The target is a TRASH domain-containing protein from Ignavibacteria.

Target sequence (residues unprefixed): MDSKVEVEKKIEKTEKEIVDNEPVNTFCPVSGEEIDPEITATYNGKTYALCCKSCLKKFNKDPEKYVSKLSEDGKSLKKNIQQ

Starting antibody Fv (heavy chain H: and light chain L:, each numbered sequentially): VH: EVQLQQSGAELARPGASVKLSCKASGYTFTKHFIQWVKQRPGQGLEWIGAIFPGYGNTRYIQNFKGKATLTADKSSSTAYMQLSSLASEDSAVYYCARLLLFPGVGDRAYWGQGTSVTVSS VL: DIVMTQSPASLSMAIGEKVTIRCITSTDIDNDLNWYQQKPGEPPKLLISEATYLLPGVPSRFSSSGYGTDFVFTIENMLSEDVADYYCLQDYDRPYTFGGGTKLEIK

Structure prediction before any mutation:
């Protein structure tokens, strides 16, 4: 699948994905609690962390619903957003 | 192979503190919670709390806030639990463990051998 | 906190008999219930994860079923090496909580 050039691109992509694979959020979009960084899901190329397996299961059923509740920087939840 | 090697038995007086260690090997220490569990003699298992060494963030059950303090040293791949203001009810075996399981990949729990703490007057 | 009500607290069984241990949870935990065996002086050993998955190397006489709030652990044809304490544990939501345990002895 990969040429020598594509291998070099994969190495660069892996370094960026290591940075991009860190959770983008510090609060769980389902519960509002602080994240447990081991409990993660990937959605649209971004890694999100949840606070528990119950929240991970809810997130995976409708990721966009919960992603939309996060502020742009992922450090808070937007006010007055209904589930 | 994943191993959690715990420090040796502790004998302490009431009011003292002890610091228990849990040395991890065989996996990426910074990517998994280390969880701590208490078992009093002849009694069941009680979850104390957990630490994620990669970020240093901690979780405690309410009963252990102020009693237990969890830390981790990335350079030695060692997690610690300090128990403060020891009392007779703190006499127990304390385990470190990886308890969180995810489906699909032969995920397993890993437990240290346990550290006995005896508080005597 | 999710309360795990495990029964019975103790059980004396003859070799070859069927052992049944129940774990009832205070809230729906899907299949996030695990069963541990603990022998004297040893840490707990995971036997079954996700309510029904028997870990490699665990004898087929062990089994478990359940989903939601009501879970059952079974040993067909008890052997002397099955003498131990047994615990259920949920890892659905923190704090993670154990059942009170079942002490299994030979009659």
């Amino acid at each position: 699948m990969d040429s020598k050039v594509e291998v070099e691109k994969k190495i660069e992509k892996t370094e960026k994905e290591i940075v991009d694979n860190e959770p983008v959020n510090t609060f769980c979009p389902v519960s509002g609690e602080e994240i447990d960084p081991e409990i993660t899901a990937t959605y649209n190329g971004k890694t999100y962390a949840l606070c528990c397996k119950s929240c991970l299961k809810k997130f995976n059923k409708d990721p966009e619903k919960y992603v939309s509740k996060l502020s742009e920087d992922g450090k808070s939840l937007k006010k007055n957003i209904q589930q | 192979e994943v191993q959690l090697q715990q420090s040796g038995a502790e004998l302490a007086r009431p009011g003292a503190s002890v610091k228990l260690s849990c040395k991890a090997s065989g996996y990426t220490f910074t990517k998994h919670f280390i969880q701590w569990v208490k078992q009093r003699p002849g009694q069941g298992l009680e979850w104390i709390g957990a630490i994620f060494p990669g970020y240093g963030n901690t979780r405690y059950i309410q009963n252990f806030k102020g009693k237990a303090t969890l830390t981790a040293d990335k350079s030695s791949s060692t997690a610690y639990m300090q128990l403060s203001s020891l009392a007779s009810e703190d006499s127990a075996v304390y385990y470190c463990a990886r308890l969180l399981l995810f489906p699909g990949v032969g995920d397993r729990a890993y437990w240290g051998q346990g550290t006995s703490v005896t508080v005597s007057s | 906190d999710i309360v795990m009500t495990q029964s019975p607290a103790s059980l004396s069984m003859a070799i070859g008999e069927k052992v049944t241990i129940r774990c009832i949870t205070s809230t729906d935990i899907d299949n996030d219930l695990n069963w541990y065996q603990q022998k004297p002086g040893e840490p707990p050993k995971l036997l079954i994860s996700e309510a029904t998955y028997l870990l490699p190397g665990v004898p087929s006489r062990f089994s478990s079923s359940g989903y939601g709030t009501d879970f059952v652990f079974t040993i067909e044809n008890m052997l002397s090496e099955d003498v131990a304490d047994y615990y259920c544990l949920q890892d659905y939501d923190r704090p993670y909580t154990f059942g009170g345990g079942t002490k299994l002895e030979i009659k």

All structures and binding changes here are computed predictions, not laboratory measurements.

Step 1 combines H:p.Phe52Ile, H:p.Tyr55Asn and L:p.Asp91Ser. In the starting parent, H:Phe52 rests against Pro37 and Glu38, H:Tyr55 touches Pro37 and hydrogen-bonds to Glu22, and L:Asp91 forms a salt bridge with Lys53. Predicted affinity falls sharply, and the parent stays. The variant cannot be placed reliably, so its contacts are unknown; losing two rings and a charge together may remove too much.

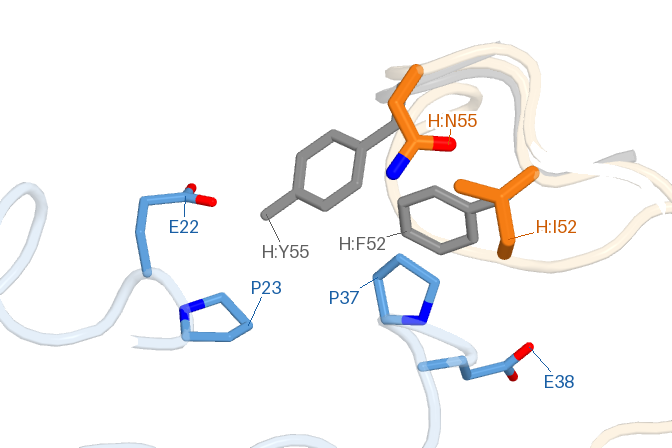
H:p.Phe52Ile and H:p.Tyr55Asn laid onto the parent's pose, with old side chains gray, new ones orange, and target residues including Glu22, Pro37 and Glu38 blue. Each close-up shows one of several predicted models, with close polar atoms joined by dashes; the text counts only contacts that most of the models share.

Step 2, H:p.Phe102Trp, enlarges a ring that lies against Glu38 and Ile39. The change hurts predicted binding and is dropped. Tryptophan keeps Ile39 and reaches Leu56 but leaves Glu38, suggesting that the larger ring sits less comfortably here.

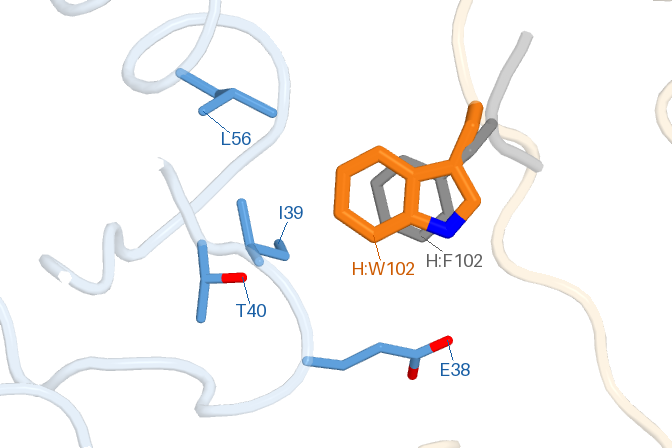
H:p.Phe102Trp beside Glu38, Ile39 and Leu56.

Step 3, L:p.Arg94Glu, reverses the charge of a residue that pairs with Asp36 and hydrogen-bonds to the Glu34 backbone. The variant loses much of its predicted affinity and is discarded. No dependable pose emerges, but this acidic loop would plausibly repel a glutamate.

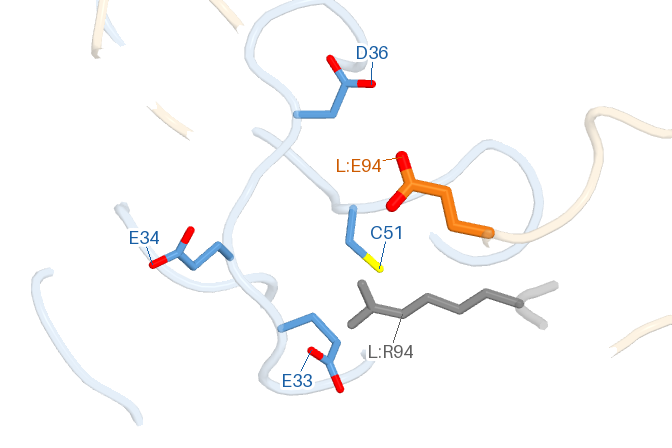
L:p.Arg94Glu near Glu33, Glu34 and Asp36.

Step 4 brings H:p.Leu100Phe, L:p.Asp93Ser and L:p.Arg94Tyr. H:Leu100 touches Glu38, Ile39 and Lys53, L:Asp93 touches Cys52, and L:Arg94 holds Glu34 and Asp36. Modelled affinity decreases relative to the parent, which is retained. The pose is again uncertain. Removing the arginine's charge is a possible cause shared with step 3, though the other edits may contribute.

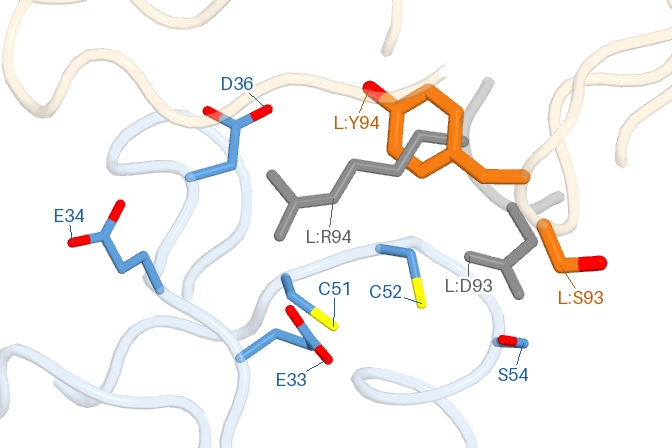
L:p.Arg94Tyr and L:p.Asp93Ser near Glu34, Asp36 and Cys52.

Step 5, H:p.Phe52Asn, replaces the ring against Pro37 and Glu38 with a small amide. The change is neutral for predicted binding and is not adopted. Asparagine keeps only Pro37, while H:Tyr55 gains Ile35, H:Phe102 gains Lys53, and H:Arg59 trades its Asp36 salt bridge for one with Glu33. These adjustments may offset the missing ring.

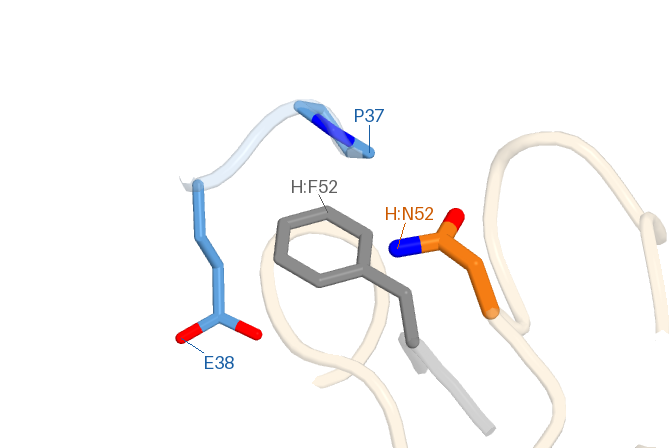
H:p.Phe52Asn beside Pro37 and Glu38.

Step 6, L:p.Asn31Leu, alters a residue that only grazes Lys57. The variant keeps its predicted affinity, and the parent stands. Leucine finds no lasting partner, so this position probably contributes little.

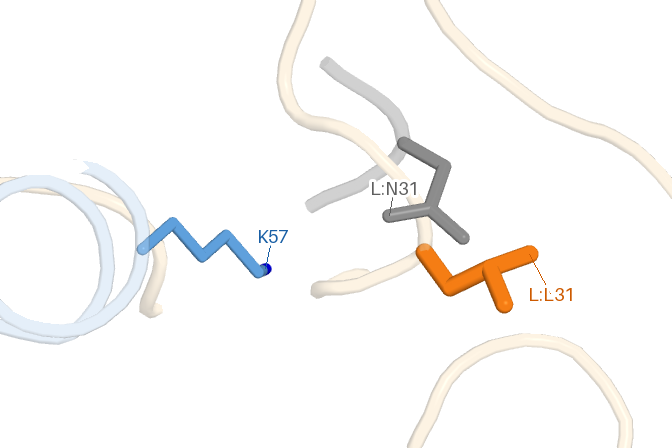
L:p.Asn31Leu near Lys57.

Step 7, H:p.Val105Glu, adds an acid where valine has no persistent target contact. Predicted affinity increases, and the variant becomes the parent. Glutamate also stays clear of the target, but nearby contacts rearrange: H:Leu101 gains Ile39 and H:Phe102 gains Lys53 and Leu56, while H:Leu100 leaves Glu38 and Ile39 and H:His32 loses its packing against Glu38. The benefit may come indirectly from reseating the third heavy-chain loop.

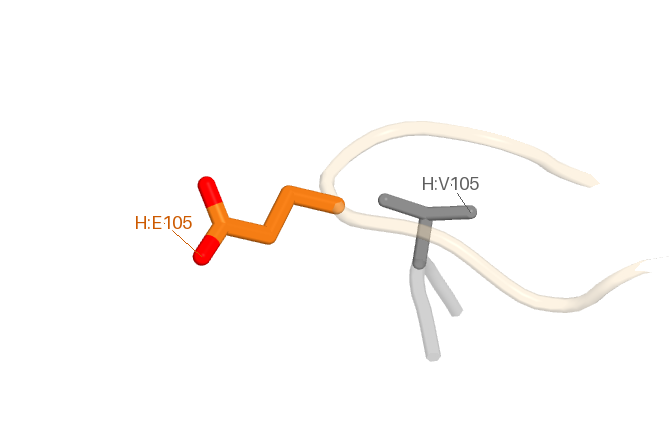
H:p.Val105Glu, with no target residue close enough to draw.

Step 8 pairs H:p.Phe33Asn with H:p.Pro103Ala. H:Phe33 covers Asp36, Pro37 and Glu38, with a backbone hydrogen bond to Glu38; H:Pro103 has no regular partner. The pair helps predicted binding and is carried forward. H:Asn33 keeps the backbone bond and adds side-chain hydrogen bonds to Asp36 and Glu38, although H:Arg59 releases Ile35 and Asp36. An amide donor plausibly suits two carboxylates better than a phenyl ring does, but the alanine's share cannot be separated.

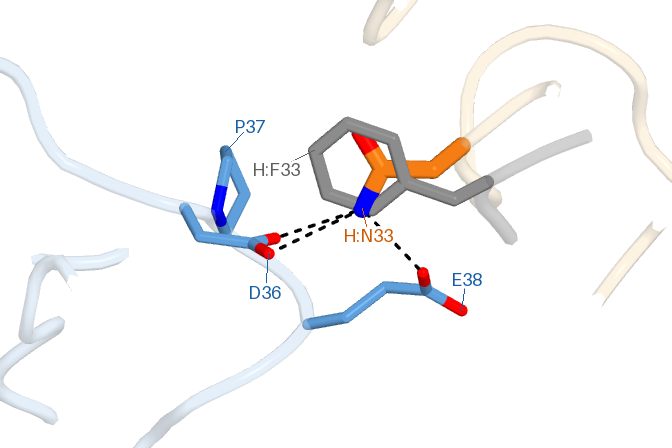
H:p.Phe33Asn beside Asp36, Pro37 and Glu38.

Step 9, H:p.Gly104Ser, adds a side chain at a position without stable target contact. The variant loses predicted affinity and is set aside. Serine gains no partner, while packing is lost between H:Asn33 and Glu38 and between H:Leu101 and Ile39. Glycine's flexibility may matter in this parent's loop.

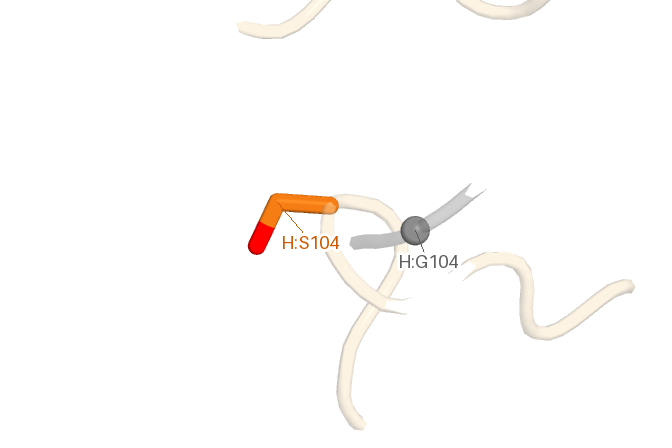
H:p.Gly104Ser, with no target residue within drawing range.

Step 10 combines H:p.Tyr55Ile and L:p.Asp91Tyr. H:Tyr55 now lies against Ile35 and Pro37, and L:Asp91 pairs with Lys53. Computed affinity drops far below that of the parent, which stays. Isoleucine reaches only Pro37, and the new tyrosine touches Lys53 without a salt bridge. H:Leu101 also loses Ile39 and its backbone bond to Lys53, and H:Phe102 loses Leu56. Both reduced packing and the missing charge could be responsible.

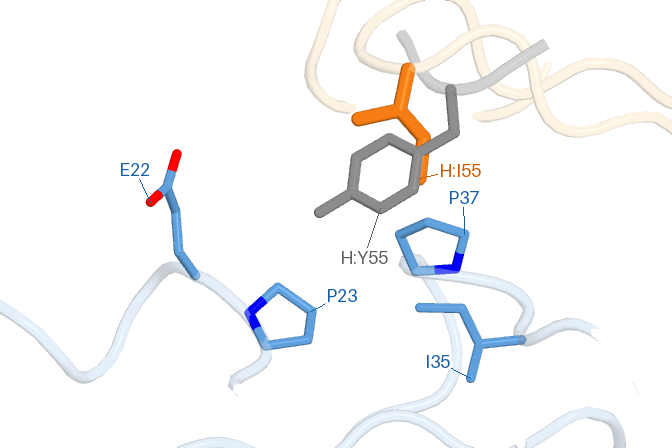
H:p.Tyr55Ile near Glu22, Ile35 and Pro37.

Step 11 makes H:p.Asn33His and L:p.Tyr92Phe. H:Asn33 hydrogen-bonds to Asp36 and Glu38, while L:Tyr92 rests on Ser54 and bonds backbone to backbone with Lys53 and Ser54. The edits hurt modelled binding and are dropped. Histidine still bonds to Glu38 but merely touches Asp36, phenylalanine keeps only Ser54, and H:Asn57 loses its bond to the Ile35 backbone. The lost hydrogen bonds may explain the decline, though neither edit is tested alone.

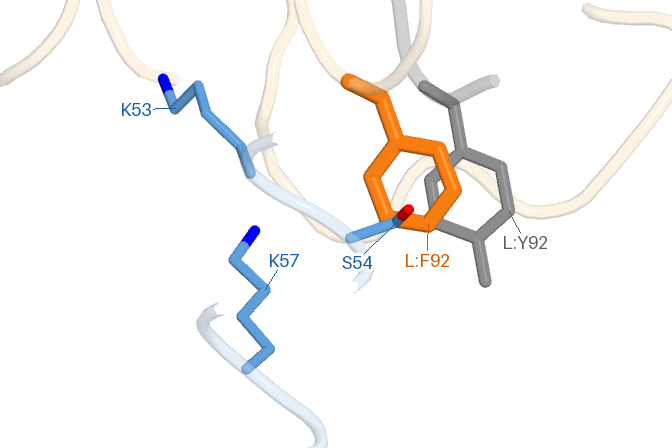
L:p.Tyr92Phe beside Lys53, Ser54 and Lys57.

Step 12, H:p.Asn33Glu, replaces the same amide between Asp36 and Glu38 with an acid. The variant suffers a large loss of predicted affinity and is discarded. The backbone bond to Glu38 survives, but the side-chain bonds vanish and the new carboxylate sits close to Asp36. Charge repulsion is the likely cost.

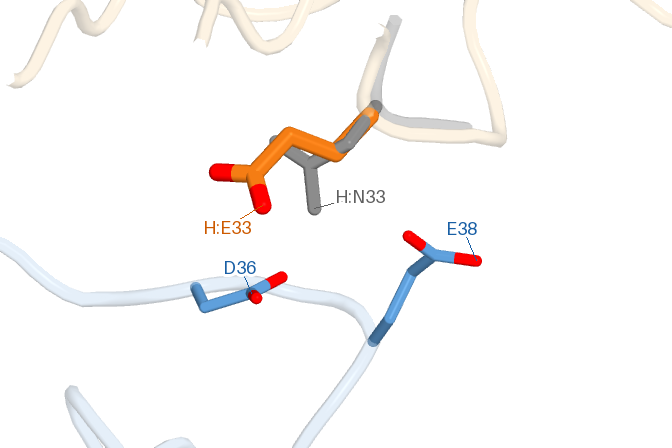
H:p.Asn33Glu beside Asp36 and Glu38.

Step 13 joins H:p.Asn57Ser and H:p.Arg59Asp. H:Asn57 touches Glu34 and bonds to the Ile35 backbone, while H:Arg59 only brushes Glu33 and Glu34. Predicted affinity decreases steeply, so the parent remains. The binder shifts, leaving serine in faint contact with Leu77 and aspartate without a partner, and H:Asn33 and H:Phe52 lose contacts with Glu38. Shortening one side chain while adding an acid near this acidic loop may dislodge the heavy chain.

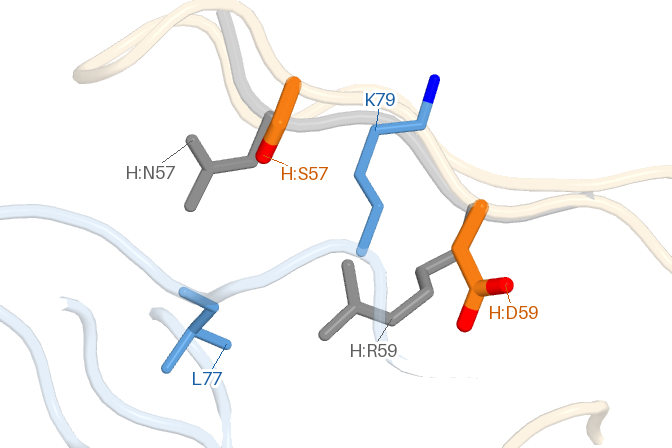
H:p.Asn57Ser and H:p.Arg59Asp near Leu77 and Lys79, with the parent laid onto the variant's pose.

Step 14 applies L:p.Asp30Glu, L:p.Asp32Ala and L:p.Asp91Thr. L:Asp30 forms a salt bridge with Lys57, L:Asp91 with Lys53, and L:Asp32 with both. The combination hurts predicted binding and is not kept. Glutamate preserves its bridge, but alanine and threonine scarcely reach Lys53. That lysine probably needs acidic partners, consistent with steps 1 and 10.

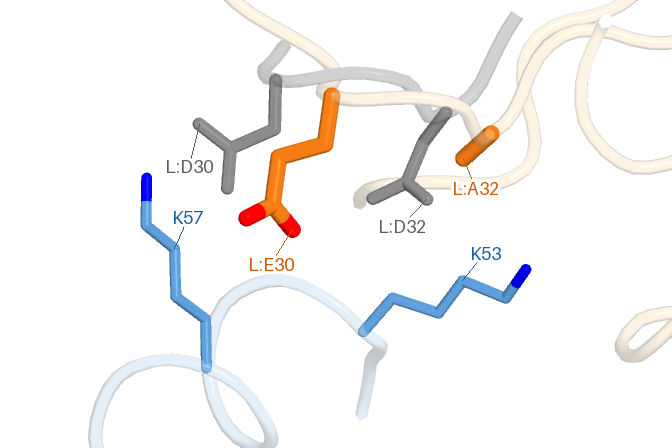
L:p.Asp30Glu and L:p.Asp32Ala beside Lys53 and Lys57.

Step 15 combines H:p.Leu100Pro, L:p.Tyr92Phe and L:p.Pro95Ala. In this parent, neither H:Leu100 nor L:Pro95 consistently touches the target, while L:Tyr92 has its backbone bonds to Lys53 and Ser54. The variant gains predicted affinity and becomes the parent. Phenylalanine keeps only Ser54, and the other two positions remain out of contact. Elsewhere, H:Leu101 gains packing against Glu38 and Lys53, H:Arg59 takes over the Asp36 salt bridge from L:Arg94, and H:Asn33 and H:Phe102 lose some packing. The proline edits may reshape both loops, but no single edit can be credited.

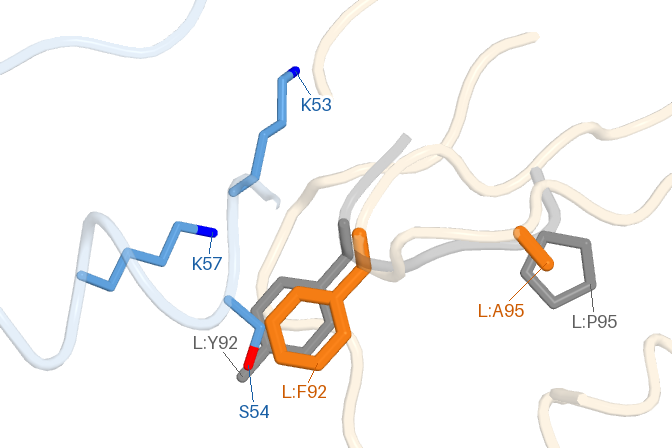
L:p.Tyr92Phe and L:p.Pro95Ala, shown with Lys53, Ser54 and Lys57.

Step 16 pairs L:p.Asp30Gln with L:p.Phe92Glu. L:Asp30 bridges to Lys57, and L:Phe92 holds Ser54. Expected affinity matches that of the parent, which is retained. Glutamine touches Lys57 without a charge, while L:Glu92 supplies the salt bridge and bonds through its backbone to Lys53 and Ser54. L:Glu50 also gains a bridge to Lys53. Lys57 seems to accept an acid from either position.

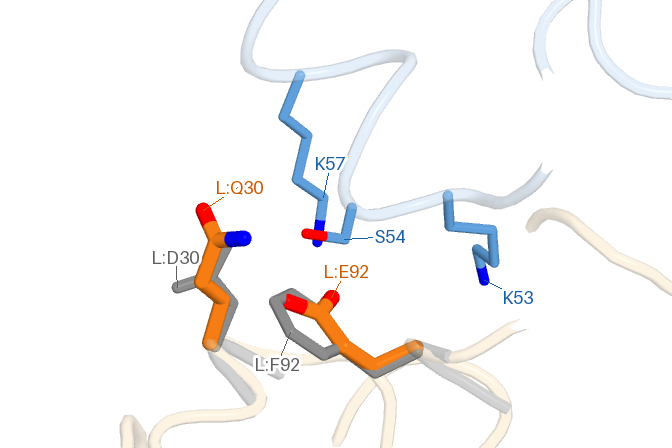
L:p.Phe92Glu and L:p.Asp30Gln beside Lys53, Ser54 and Lys57.

Step 17 makes H:p.Gly104Ser and L:p.Leu55Met, both at positions without sustained target contact. The pair is neutral for predicted binding and is not adopted. Neither new residue engages the target. The contacts do not explain the difference from step 9; the altered parent or the methionine may account for it.

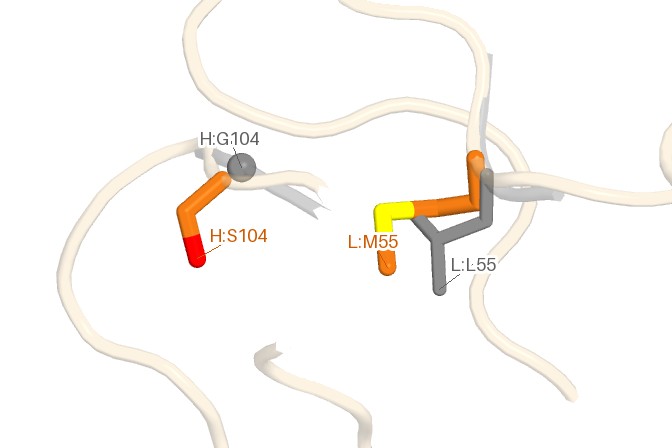
H:p.Gly104Ser and L:p.Leu55Met, with no target residue near enough to show.

The best design comes from step 15 and is predicted to bind far better than the start. It carries H:p.Phe33Asn, H:p.Leu100Pro, H:p.Pro103Ala, H:p.Val105Glu, L:p.Tyr92Phe and L:p.Pro95Ala, and its interface is modelled with confidence.

Final sequence: VH: EVQLQQSGAELARPGASVKLSCKASGYTFTKHNIQWVKQRPGQGLEWIGAIFPGYGNTRYIQNFKGKATLTADKSSSTAYMQLSSLASEDSAVYYCARLPLFAGEGDRAYWGQGTSVTVSS VL: DIVMTQSPASLSMAIGEKVTIRCITSTDIDNDLNWYQQKPGEPPKLLISEATYLLPGVPSRFSSSGYGTDFVFTIENMLSEDVADYYCLQDFDRAYTFGGGTKLEIK

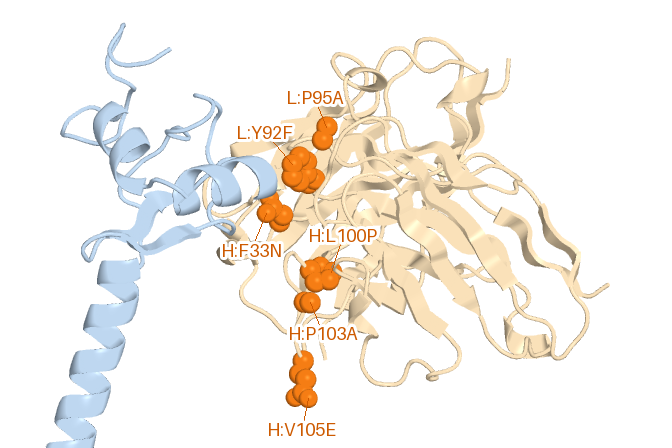
The final complex, with the target pale blue, the binder pale orange and side chains that differ from the start as orange spheres.

The predictions favor a binder that complements two oppositely charged patches. The acidic loop from Glu33 to Glu38 suits hydrogen-bond donors at H:His32, H:Asn33 and H:Asn57, and positive charges at H:Arg59 and L:Arg94. H:Tyr55 and H:Phe52 cover Pro37, though asparagine can replace the latter. The helical Lys53 and Lys57 suit acids at L:Asp32 and L:Asp91, with another at L:30 or L:92. The bond from L:92 to Ser54 uses the backbone and tolerates different side chains. Hydrophobic H:Leu101 and H:Phe102 together cover Ile39, Lys53 and Leu56, apparently tuned by loop neighbours that need not touch the target. The predictions argue against acids facing the acidic loop, stripping Lys53 of its carboxylate partners, and enlarging H:Phe102 to tryptophan.